Scientist: How does an antibody grip a site where exposed loop backbone and lysines lie beside hydrophobic strand residues? The target is a DUF2158 domain-containing protein from Alphaproteobacteria.

Its sequence is: MADEEIKVGSVVQLKSGGPHMTVSQIGQGQYDDYVSAWCDWFVQDKPPWKQEHGVFPMTSLKLIG

The starting Fv is: VH: QVQLQQSGPRLVRPSQTLSLTCAISGDSVSSRYAPWSWIRQSPSRGLEWLGRTYFSNSWDNDYAVSVKSRITVNPDTSRNQFTLQLNSVTPEDTALYYCARVGDPEKYYIGNYFAYWGQGTLVTVSS VL: QSALTQPASVSGSPGQSITISCTGTSSDVGKGFGVNWYQQHPDKAPKVLLYEVSKRPSGVSSRFSGSKSGNTASLTISGLQAEDQADYHCSSLDLKAITVFGGGTKLTVL

Co-folded model of the target and the binder:
């Protein structure tokens, strides 16, 4: 089976929907009691594509690859 | 334009299974960007999210804790629809049932909201 | 998965401003994925007014505004109009991306 754990370099998606994103960092915010992933993705509306960044709780993400 | 059309019986007896169908046009149930959800509404509890099905590399589900032991949400890719099954119903399950899809008006932000709703199906559970 | 707490009803006169509260927990309204507000007229499905606490979709009047402090979010409607009479629902995505709705608020415009 493929690795089921989210790690740096994983492709993930929010369980509530959204783009496929790449994990660049995993960590915990100073005041959080939960682990988060720093994610990057592109908005592909029209060239040039815009790069977006976001931070999401690990529990909100589904592993894609 | 995404449109959702519901069907299913309006009267269900206690202890039976409530089954509803949501047909999709303008999108695919296999879309990799959005889950497909069921929501119900009653005077006593307001809006209540029940669960969702979604496709990524495989099909998966999330269900509300309150119904997790009784609910199943299934896709039907051949008919481009998804279904709700709620087992062992009681009069407390009487509600207006909606299927819904999240919108992404900017398509790429967290905090998605439900933009597309079926027409609603009032299901009464009584003997 | 407890429902978010909203007042059952609020009322106001045309031209006034009103505020509807939505109280949850740290895992949803507090630190979850924003707060959404829906307007629902009789016999209609809910329609989104605000998402991510304060953002308006295209076509929603600037009379609708939102804010959040701690575990409580607020919808403010300024310049009340008769057509604002409706039910209003808040929702939040918790830290597991599970949707939680409030109990709903009936707004009467007098």
């Amino acid at each position: 089976m493929a690795d089921e754990e989210i790690k740096v370099g994983s492709v993930v998606q929010l369980k509530s929907g959204g783009p496929h994103m790449t994990v660049s960092q995993i960590g915990q915010g100073q005041y959080d009691d939960y682990v988060s992933a720093w994610c990057d993705w592109f908005v592909q509306d029209k060239p040039p594509w815009k790069q977006e960044h976001g931070v999401f709780p690990m529990t909100s993400l589904k592993l894609i690859g | 334009q995404v449109q959702l059309q519901q069907s299913g019986p309006r009267l269900v007896r206690p202890s039976q299974t409530l089954s509803l169908t949501c047909a999709i046009s303008g999108d695919s149930v296999s879309s990799r960007y959005a889950p497909w959800s069921w929501i119900r509404q009653s005077p006593s509890r307001g809006l209540e999210w029940l669960g969702r099905t979604y496709f990524s590399n495989s099909w998966d589900n999330d269900y509300a804790v309150s119904v997790k032991s009784r609910i199943t949400v299934n896709p039907d890719t051949s008919r481009n629809q998804f279904t709700l099954q709620l087992n062992s119903v009681t009069p407390e399950d009487t509600a207006l049932y909606y299927c819904a899809r999240v919108g992404d008006p900017e398509k790429y932000y967290i905090g998605n909201y439900f933009a597309y709703w079926g027409q609603g199906t009032l299901v009464t559970v009584s003997s | 998965q407890s429902a978010l707490t909203q007042p059952a009803s609020v009322s106001g006169s045309p031209g006034q401003s009103i505020t509807i509260s939505c109280t949850g927990t740290s895992s949803d309204v507090g630190k979850g994925f924003g707060v959404n507000w829906y307007q629902q007229h009789p016999d209609k499905a809910p329609k989104v007014l605000l998402y991510e606490v304060s953002k308006r979709p295209s076509g929603v009047s600037s009379r609708f505004s939102g804010s959040k402090s701690g575990n409580t979010a607020s919808l403010t409607i300024s310049g009340l109009q008769a057509e604002d009479q409706a039910d209003y629902h808040c929702s939040s995505l918790d830290l597991k991306a599970i949707t939680v709705f409030g109990g709903g608020t009936k707004l009467t415009v007098l």

Colleague: Every structure and binding outcome here is a prediction from a modelled interface, not a measurement. H: and L: mark the binder's heavy and light chains, target residues have no prefix, and numbering is sequential along each chain.

Scientist: How does changing H:Lys107 to Trp, in CDR-H3, affect the favourability of binding?

Colleague: It is predicted to be about the same, so the starting design remains our baseline. The lysine only grazes Pro19, and the tryptophan only grazes Val43. The large ring apparently finds little to hold.

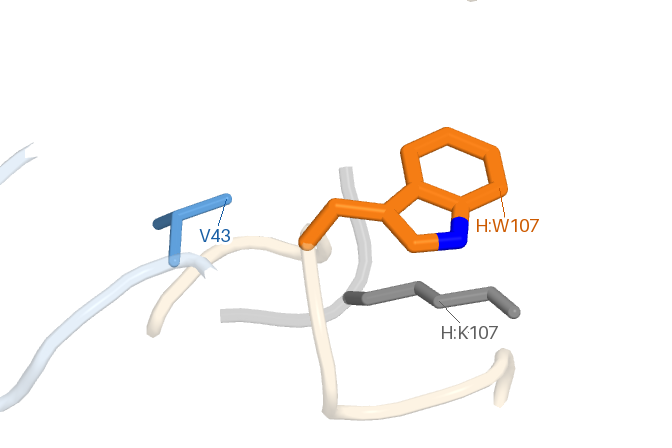
H:Lys107 to Trp near Val43, with the old side chain gray, the new one orange and the target blue. Only one of the repeated predictions is pictured each time, with dashes for its possible hydrogen bonds; the text follows the consensus of the predictions, so the two can differ.

Scientist: Does H:Arg52 to Ser, in CDR-H2, hurt or help?

Colleague: It hurts predicted binding badly. Arginine lies against Lys15 and hydrogen-bonds to its backbone. Serine is probably too short for either, though this variant has no reliable pose to inspect.

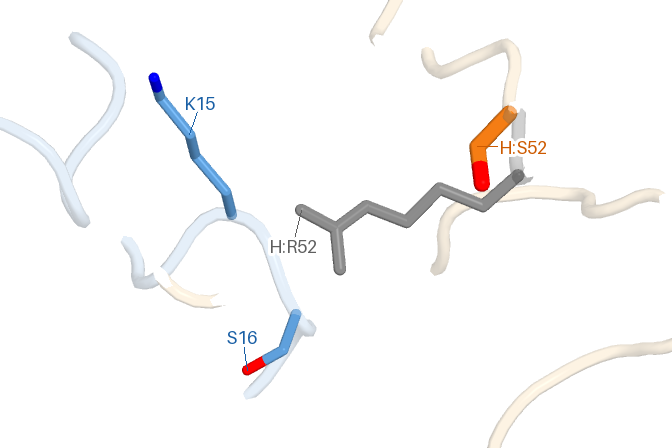
H:Arg52 to Ser, with Lys15 and Ser16.

Scientist: Can H:Pro35 to His, in CDR-H1, out-bind the baseline?

Colleague: No, it is predicted to fall far short. Proline rests against Ser16. The histidine variant cannot be placed with confidence, so crowding of that target loop is only a plausible explanation.

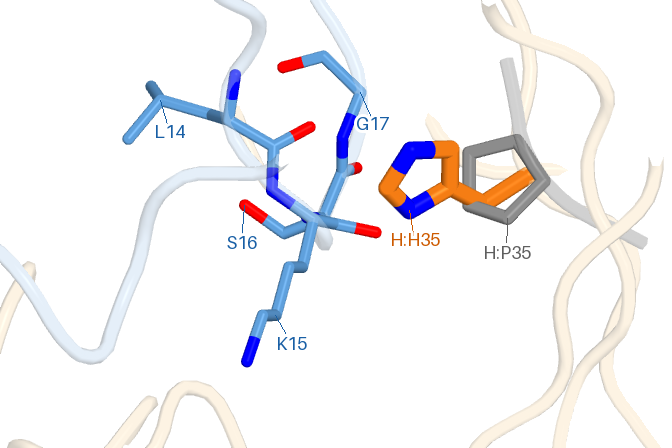
H:Pro35 to His, overlaid on the earlier pose beside Leu14, Lys15, Ser16 and Gly17.

Scientist: Would H:Asp60 to Pro, in CDR-H2, make a stronger or weaker candidate?

Colleague: Much weaker, the prediction suggests. Aspartate forms a salt bridge with Lys62. Proline removes the charge and may distort the backbone, but the resulting pose is uncertain.

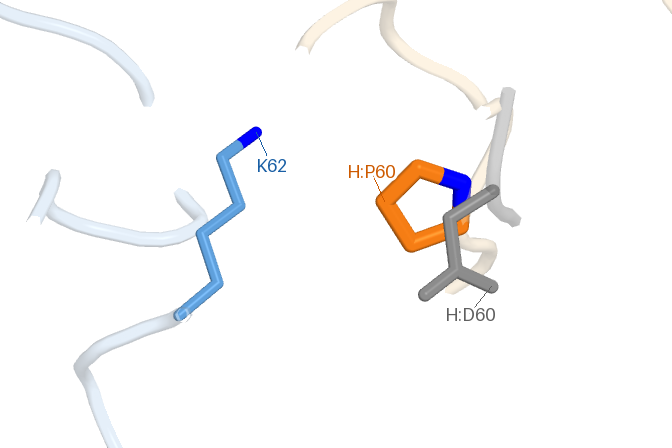
H:Asp60 to Pro, with Lys62.

Scientist: What is your verdict on H:Tyr54 to Phe, in the same loop?

Colleague: Favourable; predicted binding goes up, and this becomes the baseline. Tyrosine leans on Lys62, while phenylalanine also meets Gln13, Lys15 and Gly17. Without a hydroxyl to accommodate, the ring may settle more snugly.

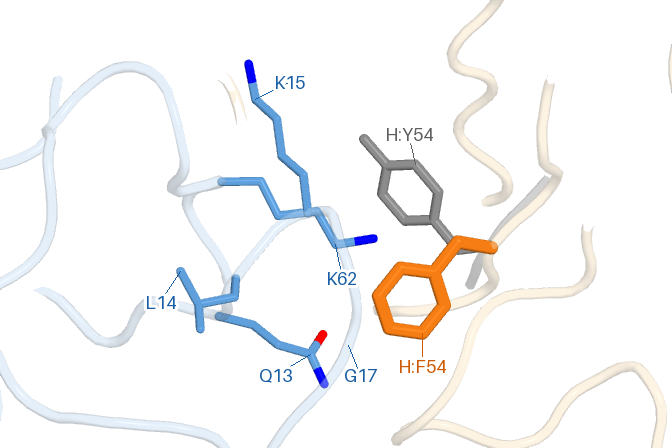
H:Tyr54 to Phe among Gln13, Leu14, Lys15, Gly17 and Lys62.

Scientist: On this baseline, how does H:Arg52 to Ser affect the favourability of binding?

Colleague: It goes down in the prediction. The backbone hydrogen bond and packing at Lys15 disappear, and serine makes no lasting contact. Elsewhere H:Tyr108 gains Val43 while H:Tyr33 loses Pro19. Arginine's reach seems valuable with either ring at H:54.

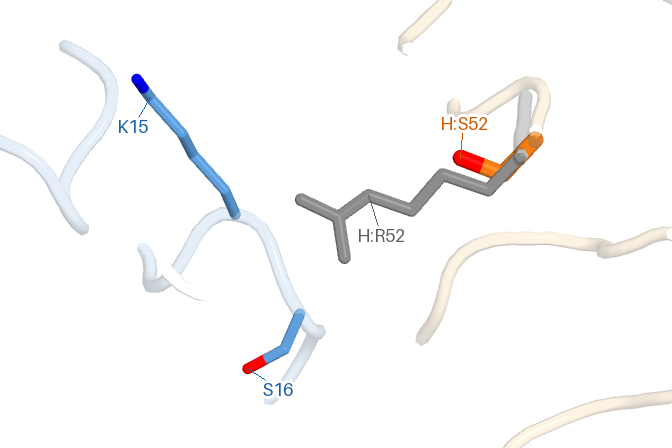
H:Arg52 to Ser beside Lys15 and Ser16.

Scientist: Does L:Lys31 to Arg, in CDR-L1, help or hurt?

Colleague: Neither, as modelled, so lysine stays. Both form a salt bridge with Asp32. Arginine gives up a hydrogen bond to the target's Tyr31 backbone and contact with Tyr34, suggesting those add little.

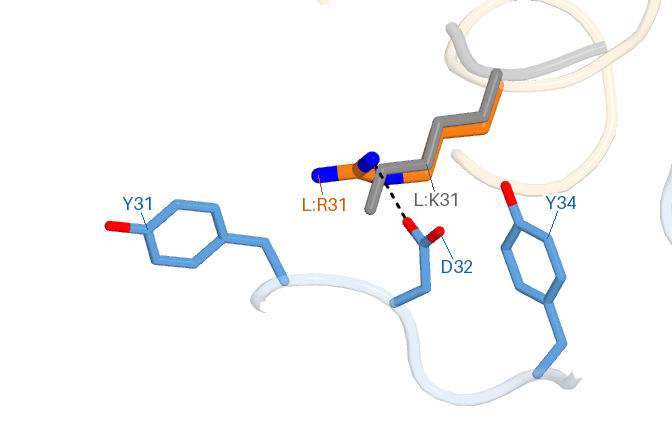
L:Lys31 to Arg, with the target's Tyr31, Asp32 and Tyr34.

Scientist: Can H:Pro35 to Ser bind more tightly than the baseline?

Colleague: No, it is expected to fall short. Serine still touches Ser16 and adds a hydrogen bond to its backbone, while H:Tyr33, H:Arg52 and H:Ser56 gain packing. However, H:Phe54 loses Gln13 and Gly17. Proline's compact, rigid ring may position its neighbours in a way neither replacement can.

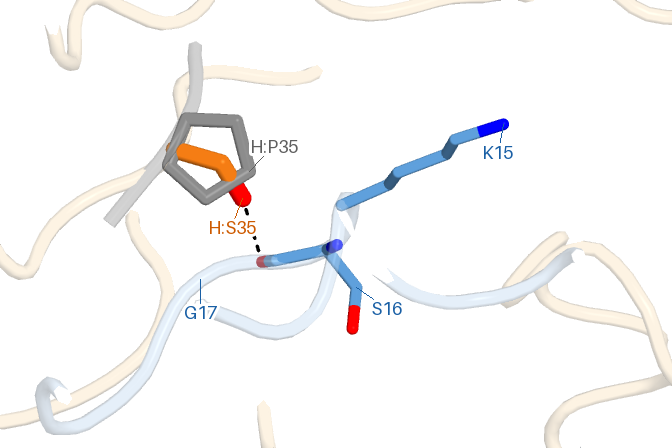
H:Pro35 to Ser, with Lys15, Ser16 and Gly17.

Scientist: Is H:Ile110 to Phe, in CDR-H3, a stronger or weaker candidate?

Colleague: Far weaker, by prediction. Isoleucine makes a hydrophobic contact with Leu14. Phenylalanine is also hydrophobic, but its broad ring may not fit; no dependable pose emerges to confirm that.

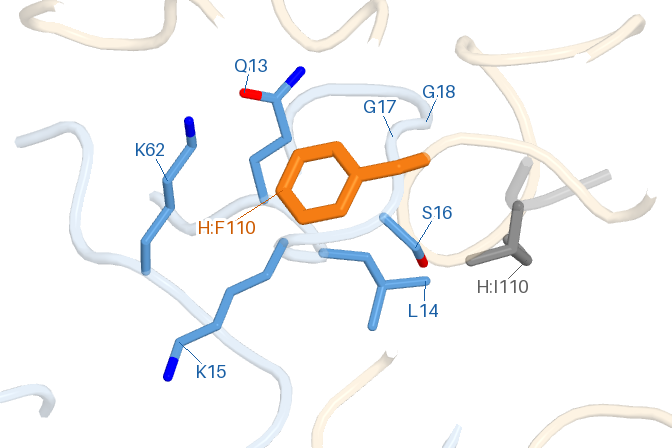
H:Ile110 to Phe, overlaid on the earlier pose with Gln13 through Gly18 and Lys62.

Scientist: How would you judge H:Tyr33 to Trp, in CDR-H1?

Colleague: Unfavourable; computed binding drops sharply. Tryptophan keeps the main-chain hydrogen bond with Gly18 and the Pro19 contact, and adds packing against Gly18. But although H:Ser56 gains Lys62, H:Arg52 loses its bond to the Lys15 backbone and L:Leu95 its main-chain bond with Ser60. The bigger ring may shift both chains off their anchors.

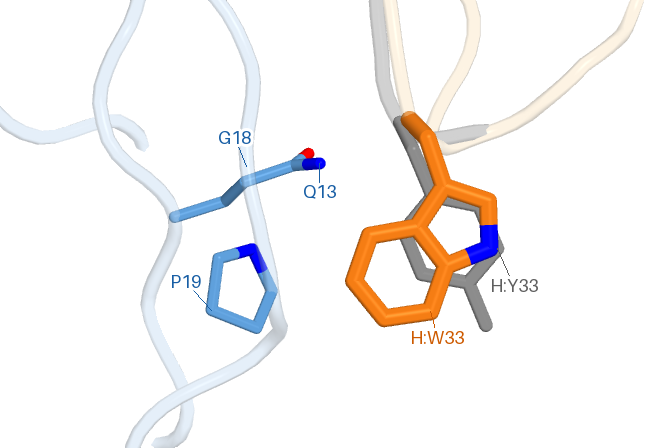
H:Tyr33 to Trp, with Gln13, Gly18 and Pro19.

Scientist: What does H:Asp60 to Glu do to the favourability of binding?

Colleague: It falls steeply in the prediction. Glutamate retains the charge that pairs with Lys62, yet yields no trustworthy pose. Together with the proline round, this suggests that aspartate's geometry matters and charge alone is insufficient.

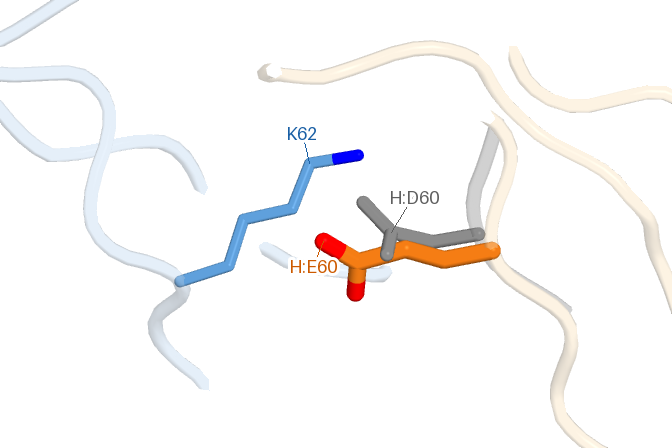
H:Asp60 to Glu, overlaid on the earlier pose beside Lys62.

Scientist: Does L:Lys96 to Tyr, in CDR-L3, hurt or help?

Colleague: It helps predicted binding greatly, and joins H:Phe54 in the baseline. Lysine merely brushes Lys15, Thr59 and Ser60, whereas tyrosine rests against Thr59. H:Ser56 switches its hydrogen bond from Lys62 to Gln13 and packs against Lys62, H:Asn57 gains a bond to Lys62, and L:Lys31 loses its bond to Tyr31. Ring packing and removing a positive charge near Lys15 may both contribute.

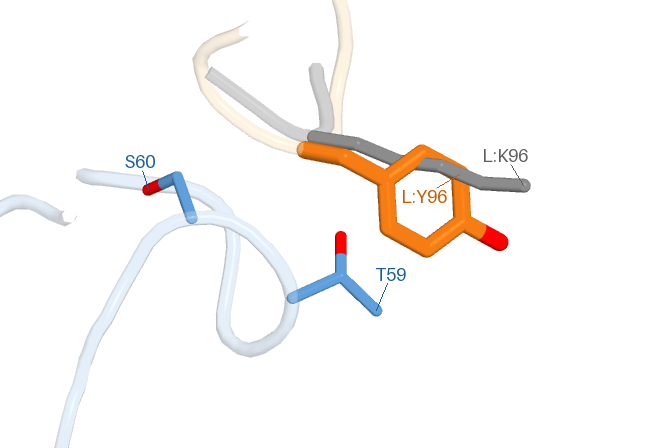
L:Lys96 to Tyr, with Thr59 and Ser60.

Scientist: Can H:Phe54 to Lys out-bind that baseline?

Colleague: No, it is predicted to trail far behind. The ring's contacts with Gln13, Lys15 and Gly17 give way to a different pose, where lysine pairs with Glu52 but sits near the like-charged Lys50. The original, lysine-flanked spot probably suits a nonpolar ring better than another positive charge.

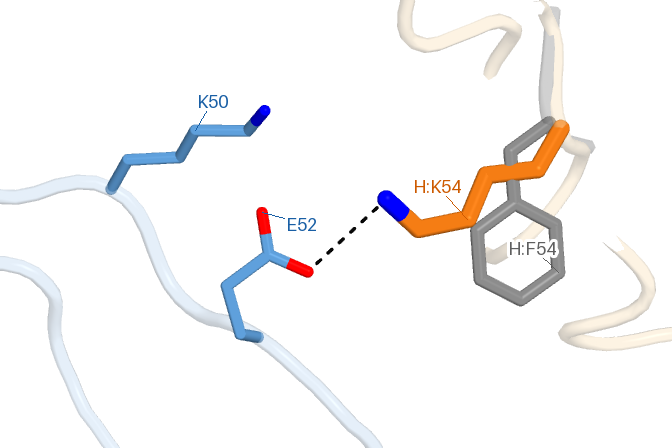
H:Phe54 to Lys near Lys50 and Glu52, with the old binder overlaid on the new pose.

Scientist: Would H:Tyr33 to Arg be stronger or weaker?

Colleague: Much weaker, as modelled. The Gly18 hydrogen bond and His20 contact are replaced by a bond from arginine's backbone to Gln13. H:Phe54 loses Gln13 and Lys15, and H:Arg52 loses its bond to Lys15, as it does with tryptophan here. Tyrosine seems to keep that network aligned.

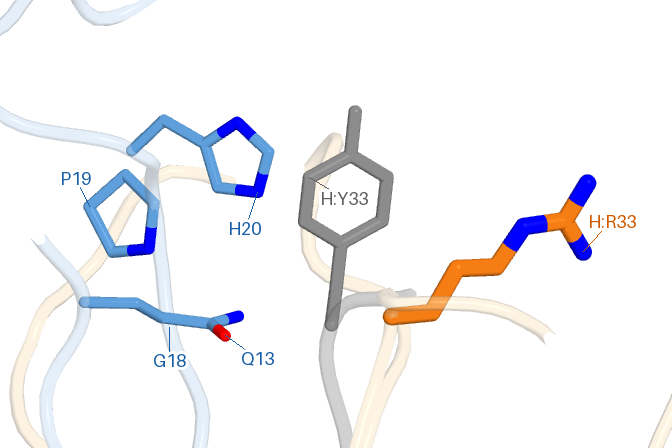
H:Tyr33 to Arg, with Gln13, Gly18, Pro19 and His20.

Scientist: What verdict would you give H:Phe55 to Ser, in CDR-H2?

Colleague: Neutral; predicted binding is about flat, and the baseline stands. Phenylalanine hardly reaches Lys62, and serine has no stable partner. H:Ser56 moves its hydrogen bond from Gln13 to Lys62, and H:Asn57 gains one to the Leu63 backbone. This ring appears peripheral.

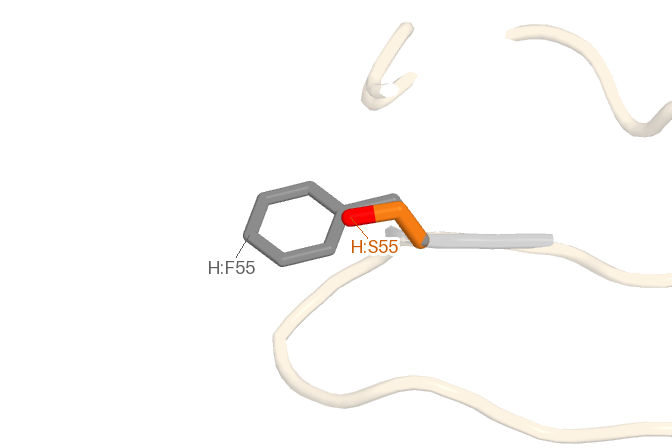
H:Phe55 to Ser, with no target residue near enough to draw.

Scientist: Which design ranks best overall?

Colleague: The one combining H:Tyr54 to Phe with L:Lys96 to Tyr. It has a confidently modelled interface and is predicted to bind far better than the start.

Its sequence is: VH: QVQLQQSGPRLVRPSQTLSLTCAISGDSVSSRYAPWSWIRQSPSRGLEWLGRTFFSNSWDNDYAVSVKSRITVNPDTSRNQFTLQLNSVTPEDTALYYCARVGDPEKYYIGNYFAYWGQGTLVTVSS VL: QSALTQPASVSGSPGQSITISCTGTSSDVGKGFGVNWYQQHPDKAPKVLLYEVSKRPSGVSSRFSGSKSGNTASLTISGLQAEDQADYHCSSLDLYAITVFGGGTKLTVL

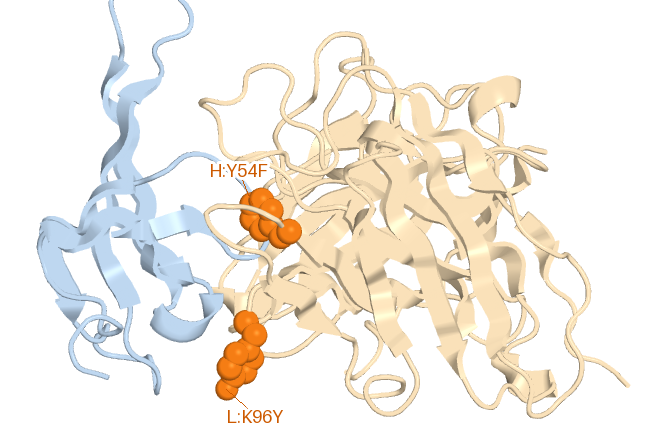
The final complex, with the target pale blue, the binder pale orange, and H:Phe54 and L:Tyr96 as orange spheres.

Scientist: So what does this target want from a binder?

Colleague: The predictions favour a nonpolar ring at H:54 against Gln13, Lys15 and Gly17, and tyrosine at L:96 against Thr59. They favour keeping H:Tyr33, H:Pro35 and the long hydrogen-bond donor H:Arg52 around the Lys15 to His20 loop, the short acid H:Asp60 at Lys62, and branched H:Ile110 at Leu14. L:Phe33, L:Leu95 and H:Tyr108 also supply modelled packing, though no round tests them.

H:55, H:107 and L:31 tolerate the changes tried, without gain. The predictions argue against extra bulk at H:33, H:35 or H:110, positive charge at H:33 or H:54, serine at H:35 or H:52, and even a slightly longer acid at H:60.